A helical minibinder against a bacterial MPN domain-containing protein

The target is a bacterial MPN domain-containing protein. The site is mostly helical, combining a long helix near the N-terminus with a patch formed by later parts of the chain.

Target sequence: MKTLRKKRNTKSPTGRSRRSVLQELTAIRSELADISEALRRRPSCSSQHLSRYLSESEAARYQLGSTRFRNSSDTIRFCKEHFQSLIERGLQEEMHVLTFNVGNRVIRSHQVTVGLLNSTQVHAREIFRPAILDAAASIMLVHNHPSGNPEPSSEDIKVSEQIEAAGKLIGIKVLDHIVVARDGCTSINDYRDNRTLIG

Starting binder, 76 residues: SPMRAVFEIFGPDELLDDDGRPARNYFLRLLDEQEESFDEYEEILDDMDPEEAREARRELREARRILRLVIRQLRQ

In silico complex, binder last:
């Protein structure tokens, strides 16, 4: 009998089984091998122009000072002020990303998409690309409803959940997702918490 | 993994491009974090039956080698 056989539940610092350690290391090695091969093959040195992305241009336009968010009320107040024109005059749904440093101070505001928001049109790459380029510790999602109704749809919640999961994987936390509209603003985090408590 | 996800966002061309330095620096931090996590795997393997750990140690050794190769490729 192995002297370490009974340590699984109390000793494993990560909750790993012994077979899962091998599987994890094999997966990591395989990922690194794929990355190394892709870097070696380098299909083109300069086929893309990063400066063409609209979000980079919008980031320069919306650079913000050191506004700090401590709670949902601070967040909603900032959004009402910063997005006032979008709330009052926006004709289409737009997704915006606020990027934050480690001190929860806003770095930039990026316009990421224009048009109907759904899980097939909102891509994690478009959200997290500007966040990584800003060296953000965290982000916040903001989108408008031209209808004036701030209630999140089921599709808004689905998009929010998908981006939160991607952020967890990438290592950039999504702090909240705010819906802004003429009739008010809604924090999707608060909206889900209230529904969880009721249901 | 975080390495795969970020690599798919930027790709090899952007990570190697002079204009891609912020993305490259972010990716290099992920690689440093992965190298640190290999020390944790080493500790776990030290607690395993040596025979059971044998294949996993081989994978760890190869993963470290490739990780350092990737770091070198990005820093050229």
């Amino acid at each position: 009998m192995k002297t370490l056989r009974k340590k699984r539940n109390t000793k494993s610092p990560t909750g790993r089984s012994r077979r899962s350690v091998l599987q994890e290391l094999t997966a990591i090695r395989s990922e690194l091998a794929d990355i190394s091969e892709a870097l070696r093959r380098r299909p083109s040195c300069s086929s893309q122009h990063l400066s063409r992305y609209l979000s980079e241009s919008e980031a320069a336009r919306y650079q913000l000072g050191s506004t700090r968010f401590r709670n949902s009320s601070d967040t909603i107040r900032f959004c009402k002020e910063h997005f006032q024109s979008l709330i009052e005059r926006g004709l289409q749904e737009e997704m915006h990303v606020l990027t934050f440093n480690v001190g929860n101070r806003v770095i930039r505001s990026h316009q990421v998409t224009v048009g109907l928001l759904n899980s097939t049109q909102v891509h994690a790459r478009e959200i997290f690309r500007p966040a990584i380029l800003d060296a953000a510790a965290s982000i916040m999602l903001v989108h408008n409803h031209p209808s004036g109704n701030p209630e999140p749809s089921s599709e808004d919640i689905k998009v929010s959940e998908q981006i939160e999961a991607a952020g967890k994987l990438i290592g950039i936390k999504v702090l909240d997702h705010i819906v802004v509209a003429r009739d008010g603003c809604t924090s999707i985090n608060d909206y889900r918490d209230n529904r969880t408590l009721i249901g | 993994s975080p390495m795969r996800a970020v690599f798919e966002i930027f790709g090899p061309d952007e990570l190697l491009d002079d204009d891609g330095r912020p993305a490259r620096n972010y990716f290099l931090r992920l690689l440093d974090e992965q190298e640190e996590s290999f020390d944790e795997y080493e500790e776990i393997l030290d607690d395993m039956d040596p025979e059971e750990a044998r294949e996993a140690r081989r994978e760890l050794r190869e993963a470290r080698r490739i990780l350092r190769l990737v770091i070198r490729q990005l820093r050229q």

All structures and binding effects described here are computed, not measured. Each round makes substitutions in the baseline, the best design so far.

In round one, the Val6Leu/Met48Tyr variant is predicted to bind about as tightly as the baseline. Tyr48 keeps methionine's packing on target Arg18 and adds hydrogen bonds to the target backbone at Arg16 and Arg18, while Leu6 only grazes target Ile132, against which valine packed. Neither is kept.

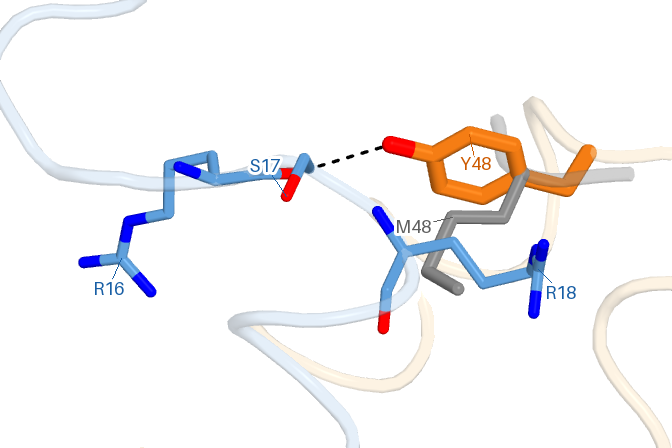
Met48Tyr beside target Arg16, Ser17 and Arg18, with the old side chain gray, the new one orange and target residues blue. Dashes in these pictures mark polar contacts in a single prediction; some don't hold up in repeat predictions, and the text doesn't count them.

Engineered into the baseline, Leu16Phe/Leu60Lys preserves predicted binding and is not adopted. Phe16 still lies on target Leu39 and also reaches Arg42. Lys60 packs on target Leu25 as leucine did, presumably through the hydrocarbon part of its side chain.

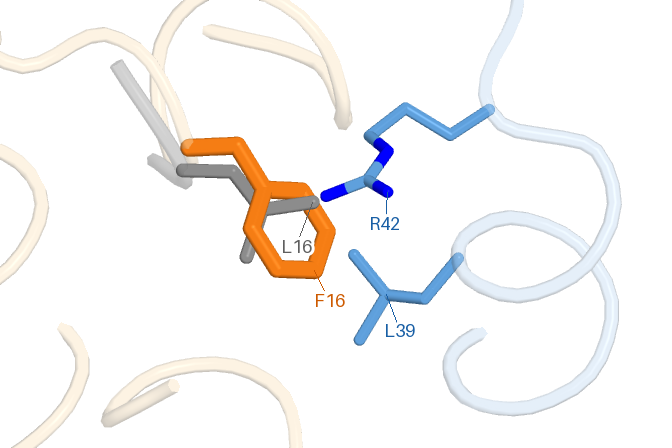
Leu16Phe with target Leu39 and Arg42.

With Glu59Leu/Gln73Asn, the modelled interaction is essentially unaffected, so the baseline stands. Leu59 gives up the salt bridge to target Arg29, but binder Glu62 forms one instead, which may compensate. The shorter Asn73 loses glutamine's hydrogen bonds to target Ser36.

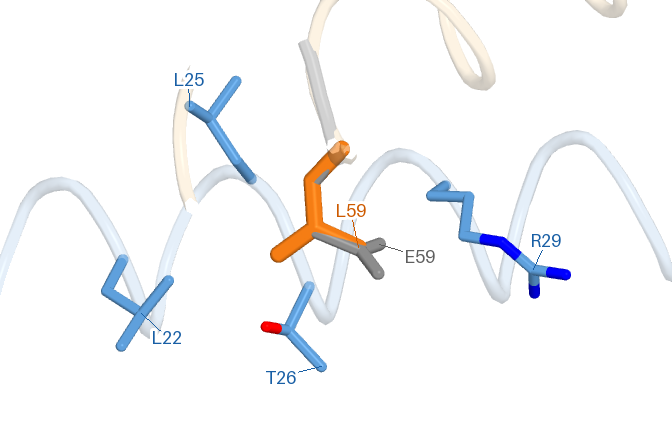
Glu59Leu with target Leu22, Leu25, Thr26 and Arg29.

Following Glu40Arg/Leu69Val, predicted affinity is maintained, and neither is retained. Binder position 40 has no persistent target contact with either charge, and position 69 only brushes target Ser36 and, as valine, Arg40.

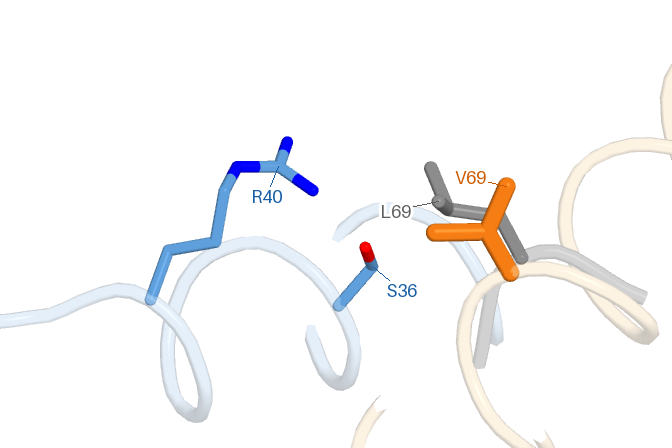
Leu69Val near target Ser36 and Arg40.

For Glu8Trp/Leu16Glu, the modelled interface binds much as before, leaving the baseline unchanged. Trp8 packs on target Arg125, which glutamate hardly reached. Glu16 still rests on target Leu39, so this contact does not seem to require a hydrophobic residue.

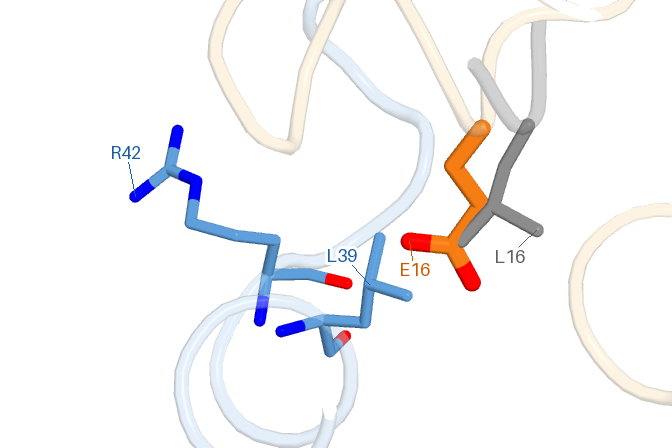
Leu16Glu with target Leu39 and Arg42.

The Asp47Thr/Leu60Met complex is predicted to be about as tight as the baseline's and is set aside. Binder position 47 has no steady partner before or after, and Met60 takes over leucine's packing on target Leu25. New salt bridges elsewhere bring no evident benefit.

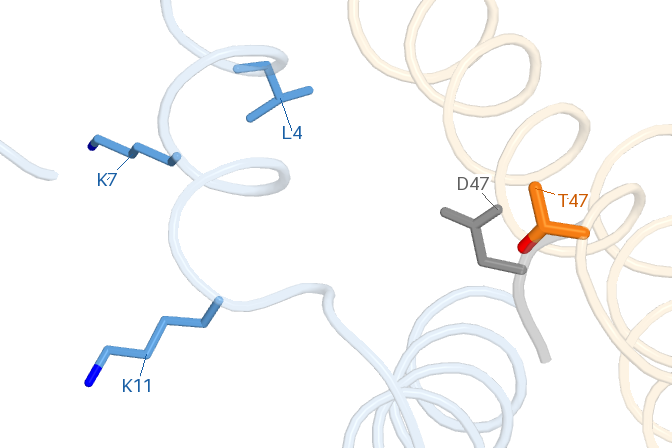
Asp47Thr with target Leu4, Lys7 and Lys11.

Introducing Asp13Ala/Ala23Glu preserves computed binding, and neither goes forward. Ala13 loses aspartate's hydrogen bond to the backbone of target Ser44 and most of its packing on that loop. Glu23 gains a salt bridge to target Arg129, while binder Ile9 loses contact with that arginine. Gains and losses may cancel.

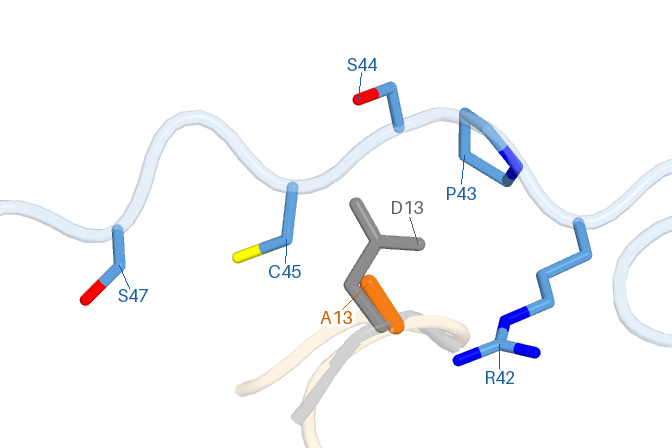
Asp13Ala beside the target loop containing Arg42, Pro43, Ser44 and Cys45.

With Ala56Val/Gln73Trp, the predicted interaction is again little affected, and the baseline stays. Val56 adds target Val21 to alanine's contact with Leu22. Trp73 trades the hydrogen bonds to target Ser36 for packing on Arg40, while keeping Leu39. Taken with the asparagine variant, this suggests those bonds are dispensable.

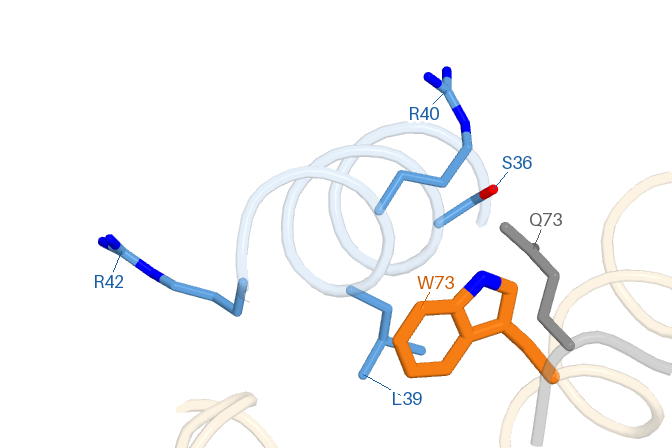
Gln73Trp with target Ser36, Leu39, Arg40 and Arg42.

After Pro12Arg/Glu14Met, expected affinity holds level, and both are dropped. Arg12 keeps proline's contact with target Leu39, loses Ala38 and hydrogen-bonds to the backbone of Arg41. Met14 replaces a salt bridge to target Arg129 with packing against it.

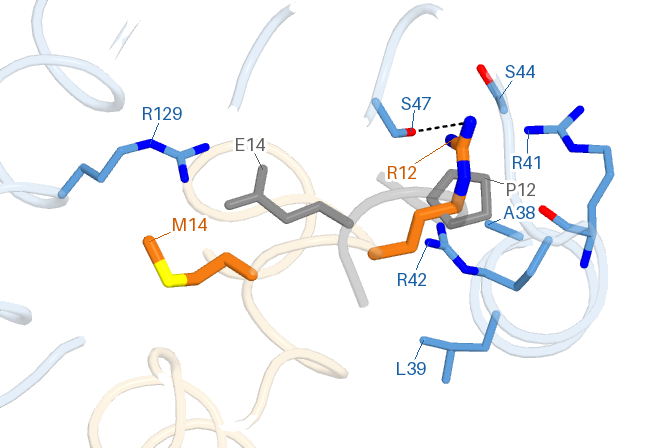
Pro12Arg/Glu14Met with target Ala38, Leu39, Arg41 and Arg129.

For Tyr26Phe/Val70Ile, the interface is predicted to bind far better. Val70, in the binder's fourth helix, packed on target Ile35 and Ser36; isoleucine, one carbon larger, also reaches Leu32 and Leu39 along the long helix. In the binder's third helix, Phe26 loses tyrosine's hydrogen bond to the backbone of target Ile170, but keeps Ile132 and adds Ile172. Both changes put nonpolar surface against aliphatic side chains, a plausible source of the gain, though their shares cannot be separated. This variant becomes the baseline.

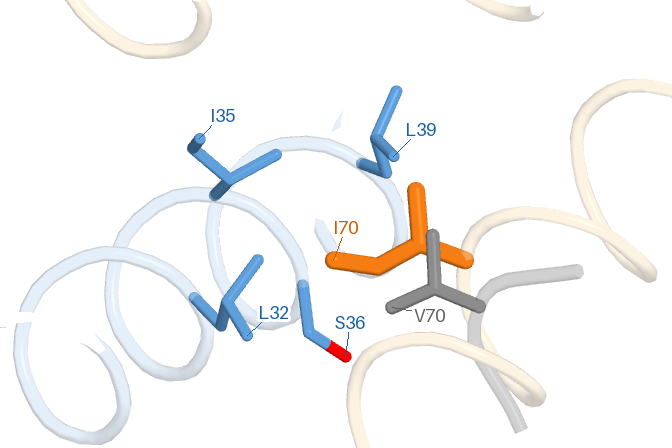
Val70Ile with target Leu32, Ile35, Ser36 and Leu39.

The Pro22Ile/Glu52Asp variant is predicted to bind about as tightly as this new baseline and does not replace it. Ile22 packs on target Leu133 just as proline did, and Asp52, though shorter than glutamate, keeps the salt bridge to target Arg18.

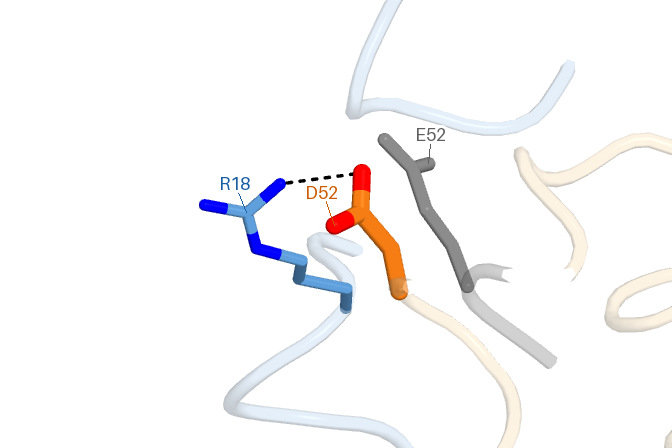
Glu52Asp with target Arg18.

Built into the baseline, Phe10Asn/Asp47Tyr greatly loosens predicted binding and is discarded. Phe10, in the binder's first helix, lay against target Arg129, Ile132 and Leu133, whereas the small, polar asparagine scarcely reaches Leu133. The binder shifts, its Pro2 leaving target Leu169 and its Ile9 leaving Arg125 and Arg129. Tyr47 makes no lasting contact, and this peripheral position tolerated threonine, so losing the phenyl ring is the likelier cause.

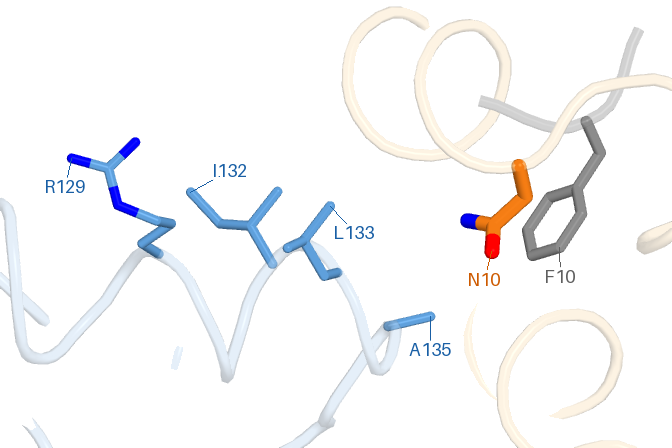
Phe10Asn with target Arg129, Ile132 and Leu133.

With Asp19Trp/Ile66Leu, the predicted interaction suffers, and the baseline is retained. Trp19, in a binder loop, packs on target Leu50 as aspartate did. Leu66 keeps target Leu32 and Ala33 and adds Arg29, while binder Glu59 loses its packing on that arginine and binder Pro12 loses target Arg42. These modest changes do not clearly explain the decline.

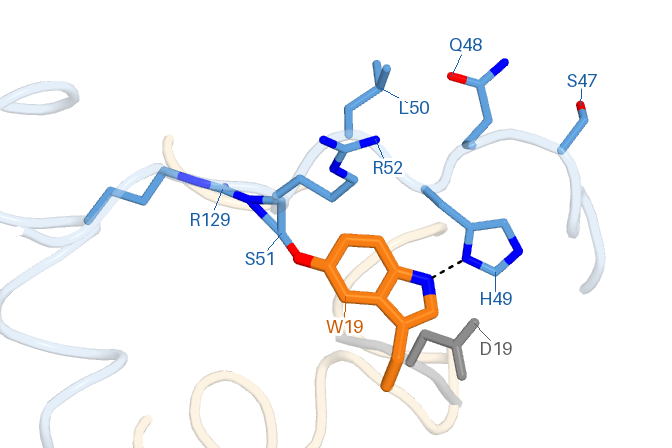
Asp19Trp with target Leu50 and neighbouring residues from Ser47 to Arg52.

Following Ile9Met/Leu16Lys, predicted affinity increases. Ile9 packed on target Arg125 and Arg129; the unbranched methionine packs on Arg125 and Phe128, and its backbone hydrogen-bonds to both arginines. In the binder's second helix, Lys16 keeps leucine's packing on target Leu39, gives up Arg42 and hydrogen-bonds to the backbone of Leu39 and Arg41. Lysine can donate to carbonyls at the end of the target helix, which the leucine, phenylalanine and glutamate side chains tried here cannot. Either substitution could be responsible, and both are carried forward.

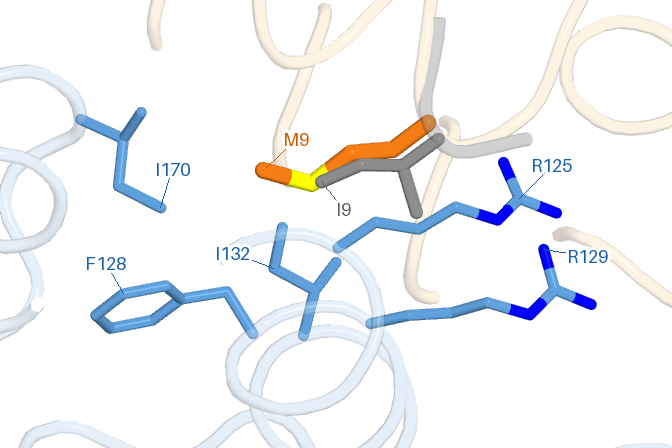
Ile9Met with target Arg125, Phe128, Arg129 and Ile132.

For Met48Tyr/Glu55Asp, the modelled interface binds much like the baseline's, and neither is kept. Tyr48 again adds hydrogen bonds to the target backbone at Arg16 and Arg18 without evident reward, and Asp55 packs on target Leu22 as glutamate did.

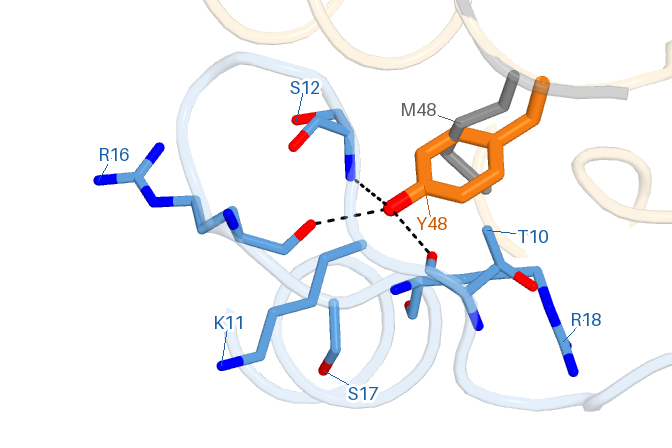
Met48Tyr with target Ser12, Arg16, Ser17 and Arg18.

The best design overall therefore carries Ile9Met/Leu16Lys/Tyr26Phe/Val70Ile. It is predicted to bind far better than the starting binder, with a confidently modelled interface.

Final sequence: SPMRAVFEMFGPDELKDDDGRPARNFFLRLLDEQEESFDEYEEILDDMDPEEAREARRELREARRILRLIIRQLRQ

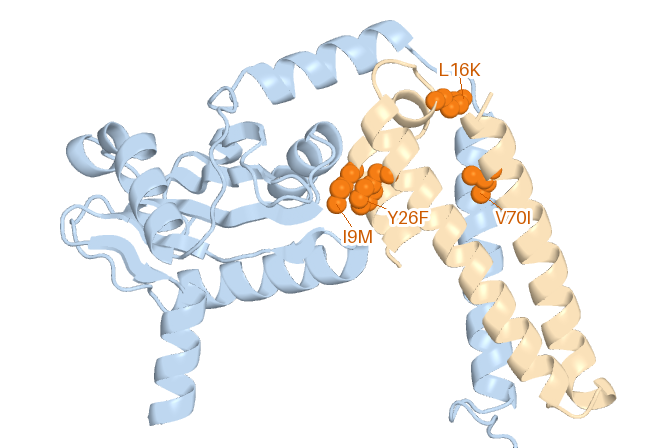
The final complex, with the target pale blue, the binder pale orange and side chains that differ from the start shown as orange spheres.

The predictions favor a binder that covers two hydrophobic surfaces. One is the target's long helix, where Leu32, Ile35 and Leu39 meet binder Ile70, supported by Phe7, Leu67 and Leu74, and where binder Tyr41 covers Val21, Leu25 and Ile28; those supporting residues and Tyr41 were never varied. The other is the target patch of Ile132, Leu133, Ile170 and Ile172, which appears to suit aromatic rings at binder positions 10 and 26. At the margins, the favored pairing is a flexible, nonpolar methionine at binder position 9, near target Arg125 and Phe128, and a lysine at 16 that reaches the target backbone around Leu39 and Arg41.

The predictions argue most strongly against a small polar residue at binder position 10, and also against combining Trp19 with Leu66. They offer little reason to pursue changes at binder positions 40, 47, 60, 69 or 73, extra hydrogen bonds from position 48, or rearranged salt bridges, all of which left computed binding about level in the pairs tried.